# Fitting an antibody to a Sphingobacterium carboxypeptidase regulatory-like domain

This site asks a binder to cover small hydrophobic patches on β-strands while accommodating the charged side chains among them and the polar backbone of nearby loops. It belongs to a carboxypeptidase regulatory-like domain-containing protein from Sphingobacterium, and our binder is an antibody Fv. Every structure and binding outcome here is computed, not measured.

Target sequence: MKKLVTLITFCLMYLFSFAQGNVEVKGKVTDENGQAIAKAEVVINNTTHTLTTNEKGEFSINLPEGKYVIKVSKLAYGTKRVVLEVVSDTQVDVSLEKIKRSKTSRA

Starting Fv: VH: EVKLQESGGGLVQPGGSLKLSCATSGFTFSTSDMYWVRQTPEKRLEWVAYIYSKGNFIYYPDTVKGRFTISRDNAKNTLYLQMSRLKSEDTAMYYCARDTYGIGIDYWGQGTTVTVSS VL: DIVLTQSPSSLSASLGDTITITCHASQNIKFFLSWYQQKPGNIPKLLIYKAILLQTGVPSRFSGSGSGTGFTLTISSLQPEDIATYYCQQEFNDSVTFGGGTKLEIK

A model of the two together, with the target as the first chain:
Amino acid sequence: MKKLVTLITFCLMYLFSFAQGNVEVKGKVTDENGQAIAKAEVVINNTTHTLTTNEKGEFSINLPEGKYVIKVSKLAYGTKRVVLEVVSDTQVDVSLEKIKRSKTSRA
Amino acid sequence: EVKLQESGGGLVQPGGSLKLSCATSGFTFSTSDMYWVRQTPEKRLEWVAYIYSKGNFIYYPDTVKGRFTISRDNAKNTLYLQMSRLKSEDTAMYYCARDTYGIGIDYWGQGTTVTVSS
Amino acid sequence: DIVLTQSPSSLSASLGDTITITCHASQNIKFFLSWYQQKPGNIPKLLIYKAILLQTGVPSRFSGSGSGTGFTLTISSLQPEDIATYYCQQEFNDSVTFGGGTKLEIK
Repeated sequence: MKKLVTLITFCLMYLFSFAQGNVEVKGKVTDENGQAIAKAEVVINNTTHTLTTNEKGEFSINLPEGKYVIKVSKLAYGTKRVVLEVVSDTQVDVSLEKIKRSKTSRA
Repeated sequence: EVKLQESGGGLVQPGGSLKLSCATSGFTFSTSDMYWVRQTPEKRLEWVAYIYSKGNFIYYPDTVKGRFTISRDNAKNTLYLQMSRLKSEDTAMYYCARDTYGIGIDYWGQGTTVTVSS
Repeated sequence: DIVLTQSPSSLSASLGDTITITCHASQNIKFFLSWYQQKPGNIPKLLIYKAILLQTGVPSRFSGSGSGTGFTLTISSLQPEDIATYYCQQEFNDSVTFGGGTKLEIK
């Protein structure tokens, strides 16, 4: 009887610890016109994770609950930072502005 | 024309406090991420603080964490740096700085000098 | 912290020369590197961002190359106004660091 109750308690504690692990953060990166940006760099502070967006401009990662800054960047675009409070499964959409170029004479 | 003007520097004893201000004009301050960067007498550039445009995320290097507080007043277009428990190694020119497009510091103020000496 | 090591610490060159300055990062920082010029008595000025992109108003004789851990600033056709100290800077995540600088003298 005691061994069975101990085993059940251990299994419940294990499941509870696993359930408090990570939550899914999904994102989509688009330009000013809503078009998907593939191969954009996604850098998440306080982690070792770096990602790139797929052909549909999407990324997904599992993160512990917490406060994060997600930095999204692509060459020829501005870098966008999003402050994100991760408490449950989260969707984040990011729009990058193309860096505007003035008429410039180059030698 | 973008302008960044720092003030509030001066001579202070170790352990003292100063508050720096940066008056800004010529751009939309409320949507700009802002920095404080210092240049030591040895000409080293050191990041001191970040504040995001809405003030909802702030970063410090360990060298100043707990001693310096960055803040912003978007209604007054003004950036602040409260410095406490100052040390001799905090002696530097302090620059207010802006990052357009989130790509690098493209606008620097003229700087204000902080000297920490007995 | 991500350490940036610039080389050389000082450099003397002739007008019209092409010179290179290197910046080595202690870890992979992708393309998140910028170069700054500080002329004597002046404030710093952004030259290159995202390792390779020329800031508006900067002469095309300035160029950047590299990614990951190794980066180079190249100045071709050296001009008298290029006398300055040059700094690299990274902002890969929340940590911002600068190189130690390279002092360029003409002659």

H: and L: mark the antibody's heavy and light chains, each numbered sequentially; unprefixed residues are the target's. Initially, H:Asp33 and L:Glu91 form salt bridges with Arg81, and L:Lys30 with Glu41. Aromatic side chains cover Val43, Val69, Leu75 and Val83, while CDR-H3 hydrogen-bonds to Thr79. Each variant is built on the best design so far, the baseline.

## H:Tyr35→Asp + L:Glu91→Trp

This variant seems, by prediction, to bind far less strongly than the baseline. No reliable pose emerges. H:Tyr35 only grazes Arg81, but L:Glu91 in CDR-L3 pairs with it and hydrogen-bonds to Lys71 through its backbone. Tryptophan cannot supply that charge, though either mutation could be responsible.

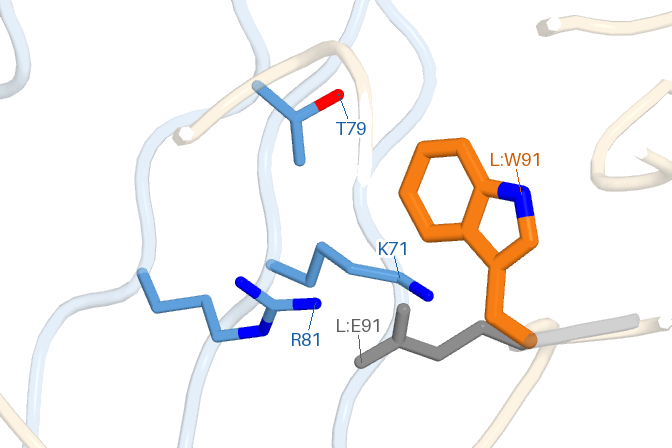
L:Glu91→Trp, laid onto the baseline pose near Lys71, Thr79 and Arg81, with the old side chain gray, the new orange and target residues blue. Here and below, any dashes link polar atoms that lie close in one sampled model; the description keeps to bonds found in a majority of the models.

## H:Phe57→Leu + L:Phe31→Leu

The model suggests much weaker binding than the baseline, again without a dependable pose. H:Phe57 in CDR-H2 covers Val69 and Val83; L:Phe31 in CDR-L1 lies against Glu41, Ser73, Lys74 and Leu75. Leucine preserves hydrophobicity, so at least one position may need a ring's broad face.

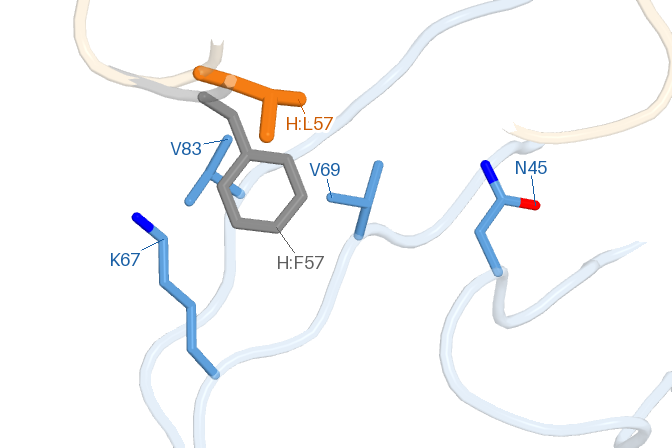
H:Phe57→Leu with Lys67, Val69 and Val83.

## H:Tyr101→Gln + L:Asn93→Phe

With these mutations, the Fv is predicted to bind more strongly. In CDR-H3, glutamine keeps tyrosine's backbone hydrogen bond to Thr79. L:Asn93 merely brushes Lys71, whereas phenylalanine settles against Val43, Thr48 and Thr50, and L:Phe32 adds contact with Glu41. Burying valine and threonine methyl groups is the likelier benefit, although it isn't isolated. Both mutations enter the baseline.

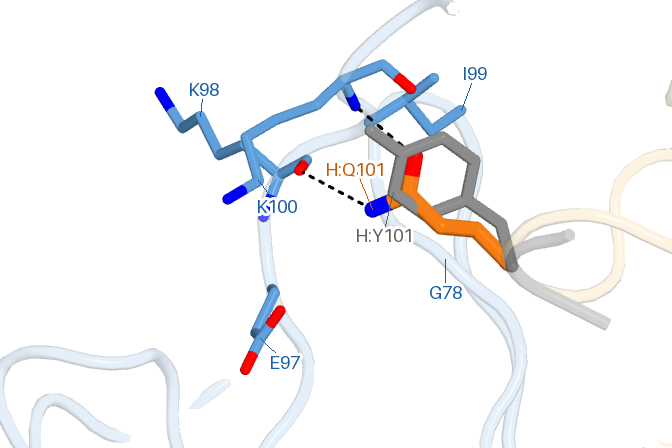
H:Tyr101→Gln with Gly78, Glu97, Lys98 and Ile99.

## H:Tyr35→Phe + L:Phe32→Pro

This pair greatly weakens predicted binding. The complex cannot be placed with confidence. H:Tyr35 loses only its hydroxyl near Arg81, while L:Phe32 gives up a ring spanning Glu41, Val43, Lys71 and Ser73. Proline also constrains the backbone and could distort CDR-L1.

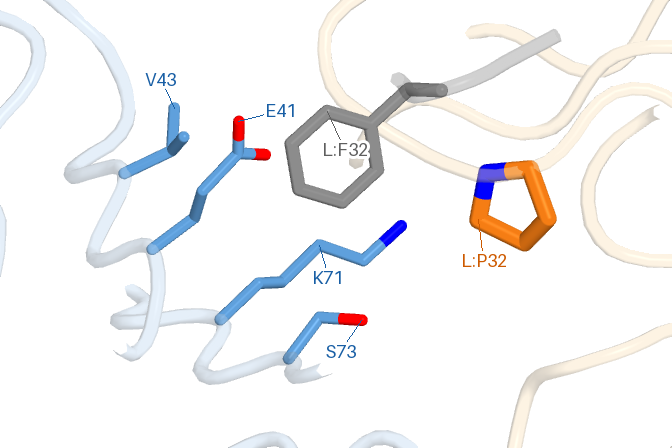
L:Phe32→Pro with Glu41, Val43, Lys71 and Ser73.

## L:Phe32→Ile + L:Thr56→Trp

Modelled binding appears far weaker than the baseline's. L:Ile32 retains only a glancing contact with Ser73, and L:Lys50 loses its hydrogen bond there. In CDR-L2, tryptophan trades threonine's hydrogen bond to Arg101 for packing against Arg101, Lys103 and Arg106, and L:Phe93 gains a backbone bond to Lys71. These additions apparently cannot replace the ring at L:32.

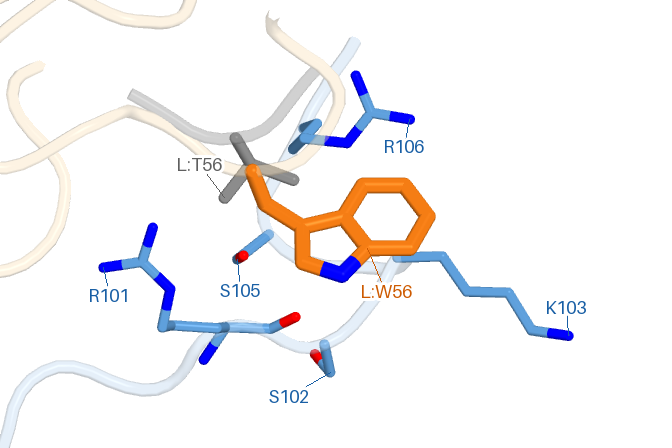
L:Thr56→Trp with Arg101, Lys103 and Arg106.

## H:Tyr52→Leu + H:Phe57→Tyr

This variant is expected to show stronger binding than the baseline. H:Leu52 still rests on Arg81 but gives up tyrosine's hydrogen bond to that residue's backbone and its contact with Val83. H:Tyr57 covers Val69 and Val83, where phenylalanine by now reaches only Val69, and H:Tyr35 gains a hydrogen bond to Arg81. The smaller leucine may let its neighbors settle better. Both mutations are kept.

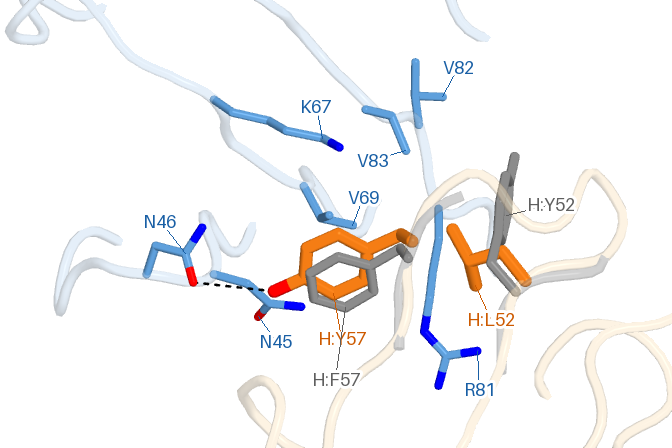
H:Tyr52→Leu + H:Phe57→Tyr with Val69, Arg81 and Val83.

## L:Phe92→Ile + L:Asp94→Gln

If CDR-L3 is changed this way, the prediction is tighter binding. Isoleucine loses Thr50 but keeps the Val43 contact and the backbone bond to Lys71, so a ring is dispensable here. L:Asp94 packs against and hydrogen-bonds to Asn45; glutamine bonds to it backbone to backbone and leans on Asn46. A neutral amide may suit this asparagine-bearing loop better. The pair joins the baseline.

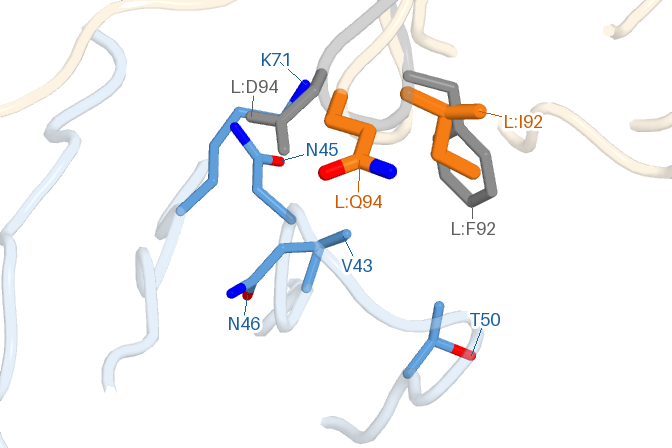
L:Phe92→Ile + L:Asp94→Gln with Val43, Asn45, Asn46 and Lys71.

## H:Asp33→Leu + H:Gly55→Tyr

These mutations leave computed binding about as it is. Leucine forfeits the Arg81 salt bridge, and H:55 makes no lasting contact before or after. H:Asn56 loses its bond to Lys67, and L:Ile52 its bonds to Ser105 in the target's tail. Perhaps compensating, H:Tyr57 engages Asn45 and Arg81, and L:Glu91 pairs with Lys71. The H:Asp33 bridge looks replaceable, but the baseline stands.

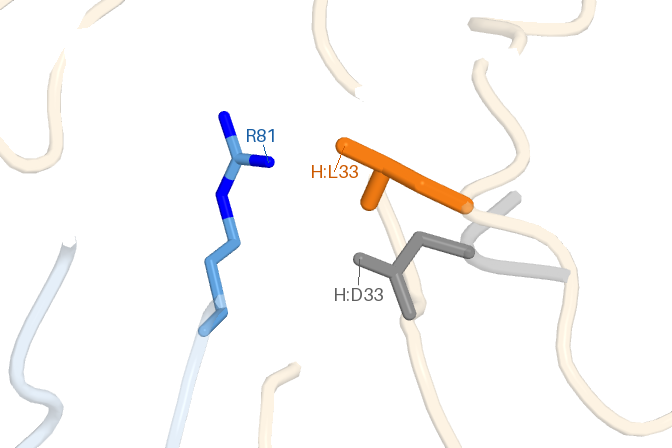
H:Asp33→Leu beside Arg81.

## H:Phe29→Ser + H:Gly102→Asp

This variant seems to bind about as strongly as the baseline in the model. Neither residue at H:29 holds onto the target. H:Asp102 exchanges glycine's backbone bond to Thr79 for contact with Gly78, while H:Ile103 leaves Ile99. This part of CDR-H3 evidently tolerates some rearrangement; neither mutation is adopted.

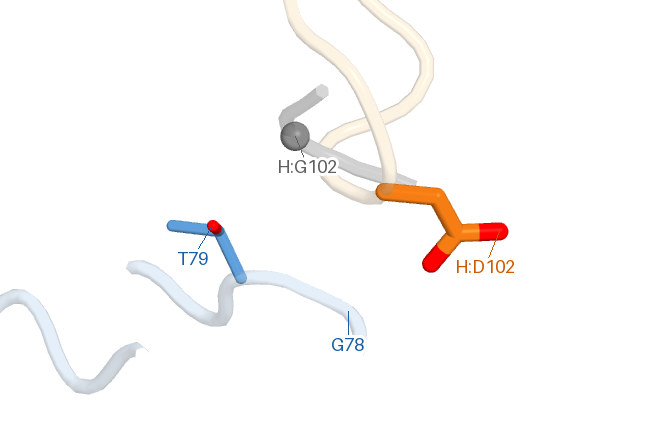
H:Gly102→Asp with Gly78 and Thr79.

## H:Tyr57→Lys + L:Tyr49→Gly

Far weaker binding than the baseline is expected, and no trustworthy pose is found. Both mutations remove a ring from a hydrophobic partner: H:Tyr57 from Val69, and the framework residue L:Tyr49 from Ile99. Lysine brings charge to a nonpolar patch and glycine leaves a gap, so either could be costly.

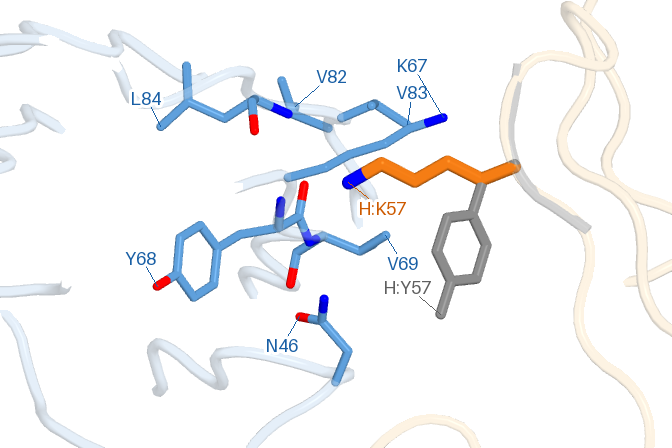
H:Tyr57→Lys, laid onto the baseline pose near Lys67, Val69 and Val83.

## H:Ile103→Leu + L:Lys50→Tyr

Given these mutations, the Fv is predicted to bind much less strongly. Leucine preserves the Ile99 contact. L:Lys50 in CDR-L2 lies along Leu75 and hydrogen-bonds to Ser73 and the backbones of Lys74 and Tyr77. Tyrosine keeps Leu75 and Tyr77 and adds Thr79, but loses Ser73 and Lys74. L:Phe31 also leaves Lys74, and L:Ile52 releases Ser105. A hydroxyl probably cannot match an ammonium group donating to several oxygens at once.

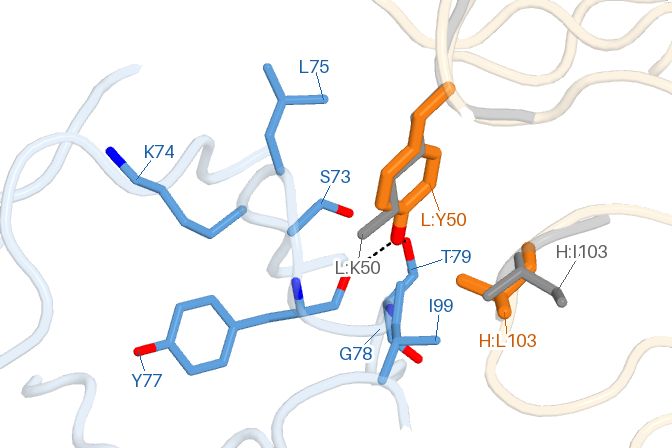
L:Lys50→Tyr + H:Ile103→Leu with Ser73, Lys74, Leu75, Tyr77, Thr79 and Ile99.

## H:Asn56→Tyr + L:Lys50→Asn

This combination sharply weakens modelled binding. L:Asn50 still meets Leu75 but makes none of lysine's hydrogen bonds, presumably being too short. H:Tyr56 abandons asparagine's Val83 contact and backbone bond to Lys67, although H:Leu52 picks up Val69. Both losses may contribute.

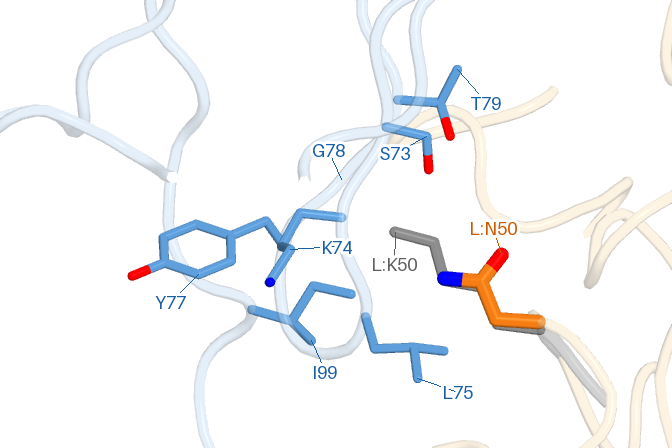
L:Lys50→Asn with Ser73, Lys74, Leu75 and Tyr77.

## H:Tyr50→Phe + H:Tyr57→Arg

It seems this variant binds far less strongly than the baseline, according to a prediction that yields no secure pose. H:Tyr50 only skims Asn45 and Arg81, which makes replacing the ring over Val69 the more suspicious change. Leucine, lysine and arginine at H:57 all accompany large losses, though always alongside another mutation.

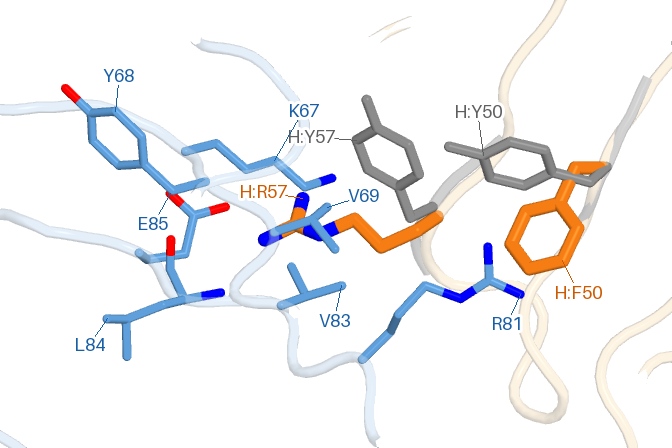
H:Tyr50→Phe + H:Tyr57→Arg, laid onto the baseline pose near Lys67, Val69, Arg81 and Val83.

## L:Leu54→Glu + L:Ile92→Thr

This variant will presumably show weaker binding than the baseline, as modelled. Threonine loses isoleucine's Val43 contact and only grazes Lys71, suggesting L:92 needs more hydrophobic bulk. L:Glu54 drops leucine's backbone bond to Lys103 and contact with Ser105, and L:Ile52 and L:Ser63 also release Ser105. A new hydrogen bond from H:Tyr57 to Asn45 apparently doesn't compensate.

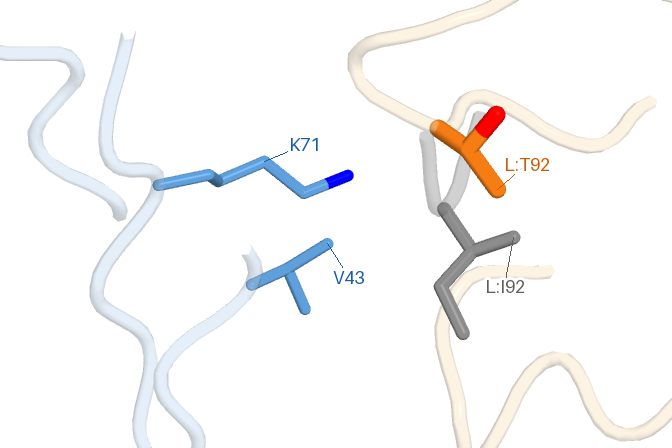
L:Ile92→Thr with Val43 and Lys71.

## L:Lys50→Ser + L:Thr56→Ile

If these mutations are made, binding is expected to weaken. Serine hardly reaches Leu75 and loses lysine's hydrogen bonds. L:Ile56 gains Arg101, where threonine now has no stable contact. The missing lysine is again the likely cause, though the contacts don't establish why this drop is smaller than with tyrosine or asparagine.

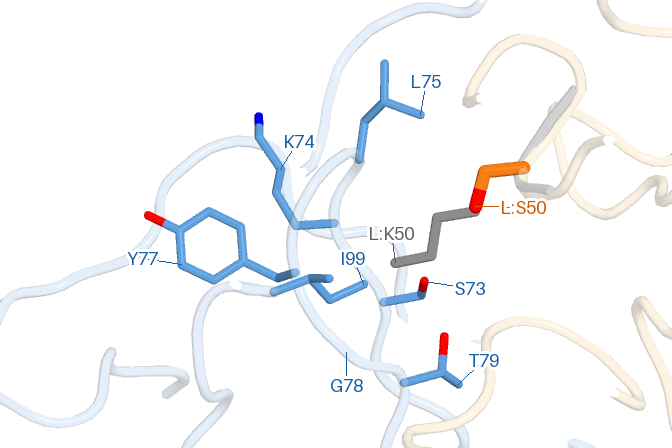
L:Lys50→Ser with Ser73, Lys74, Leu75 and Tyr77.

## H:Tyr35→Glu + L:Gln94→Tyr

This pair markedly weakens predicted binding. Despite its complementary charge, H:Glu35 fails to engage Arg81, and H:Tyr50 takes over the hydrogen bond. L:Tyr94 rests on Asn45 without glutamine's backbone bond or Asn46 contact. CDR-H3 also loses Thr79 and Ile99, suggesting that H:Tyr35 may help position that loop.

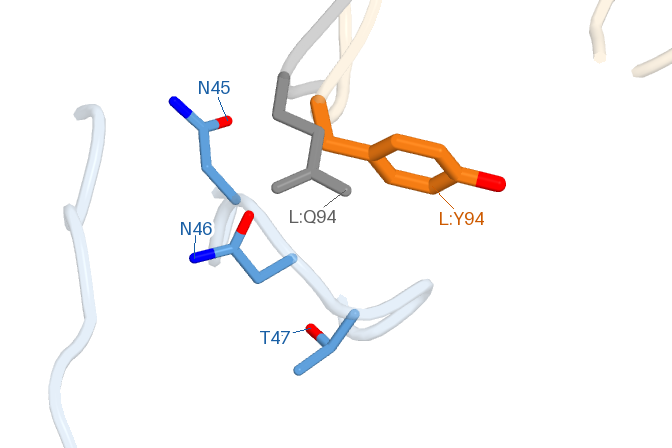
L:Gln94→Tyr with Asn45, Asn46 and Thr47.

## L:Lys30→Arg + L:Glu91→Lys

The variant appears to bind far less strongly in the calculation, which gives no convincing pose. Arginine could in principle preserve L:Lys30's salt bridge to Glu41. Lysine at L:91, however, replaces Arg81's acidic partner with a positive charge, also close to Lys71. Repulsion is a plausible explanation.

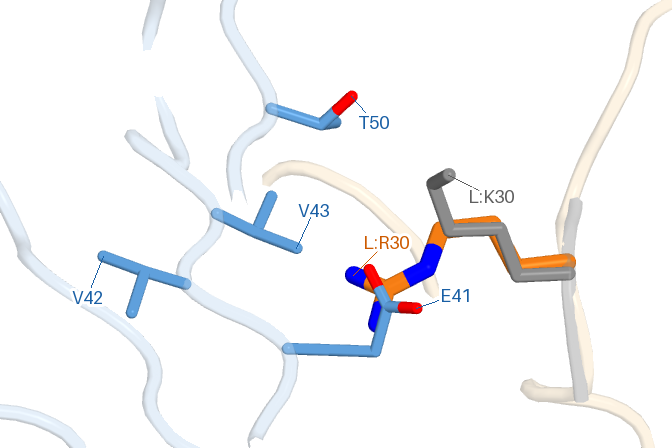
L:Lys30→Arg, laid onto the baseline pose near Glu41, Val43 and Thr50.

## What this target wants

The best design carries H:Tyr52→Leu + H:Phe57→Tyr + H:Tyr101→Gln + L:Phe92→Ile + L:Asn93→Phe + L:Asp94→Gln. Its interface is confidently modelled, and it is predicted to bind far better than the starting Fv.

Final Fv: VH: EVKLQESGGGLVQPGGSLKLSCATSGFTFSTSDMYWVRQTPEKRLEWVAYILSKGNYIYYPDTVKGRFTISRDNAKNTLYLQMSRLKSEDTAMYYCARDTQGIGIDYWGQGTTVTVSS VL: DIVLTQSPSSLSASLGDTITITCHASQNIKFFLSWYQQKPGNIPKLLIYKAILLQTGVPSRFSGSGSGTGFTLTISSLQPEDIATYYCQQEIFQSVTFGGGTKLEIK

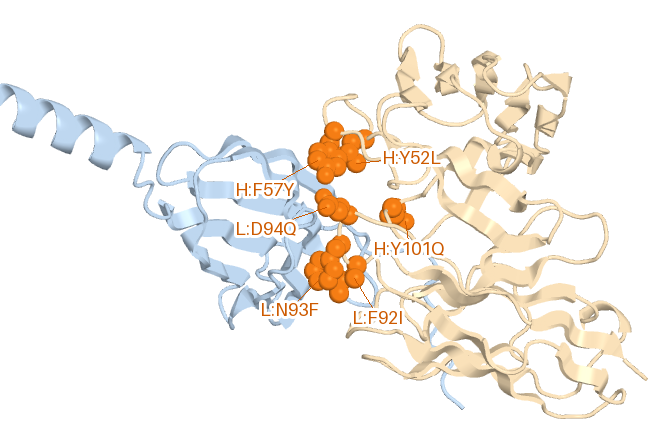
The final complex, with the target pale blue, the binder pale orange and side chains differing from the start as orange spheres.

Because mutations come in pairs, individual preferences remain inferences. The predictions favor aromatic rings at L:31 and L:32 over the surface around Glu41 and Ser73, at L:93 against Val43 and nearby threonines, and at H:57 over Val69. Hydrophobic aliphatic residues suffice at H:52 and L:92, and glutamine suits L:94 beside Asn45.

Among polar contacts, they favor lysine at L:50 for the stretch from Ser73 to Tyr77, and glutamate at L:91 and tyrosine at H:35 for Arg81. L:Lys30 opposite Glu41 and L:Tyr49 against Ile99 are worth retaining on thinner evidence, while H:33, H:101 and H:102 look more forgiving.

They disfavor removing the rings at L:32 or H:57, placing positive charge at H:57 or L:91, and replacing L:Lys50. Extra contact with the target's basic tail does not appear to repay such losses.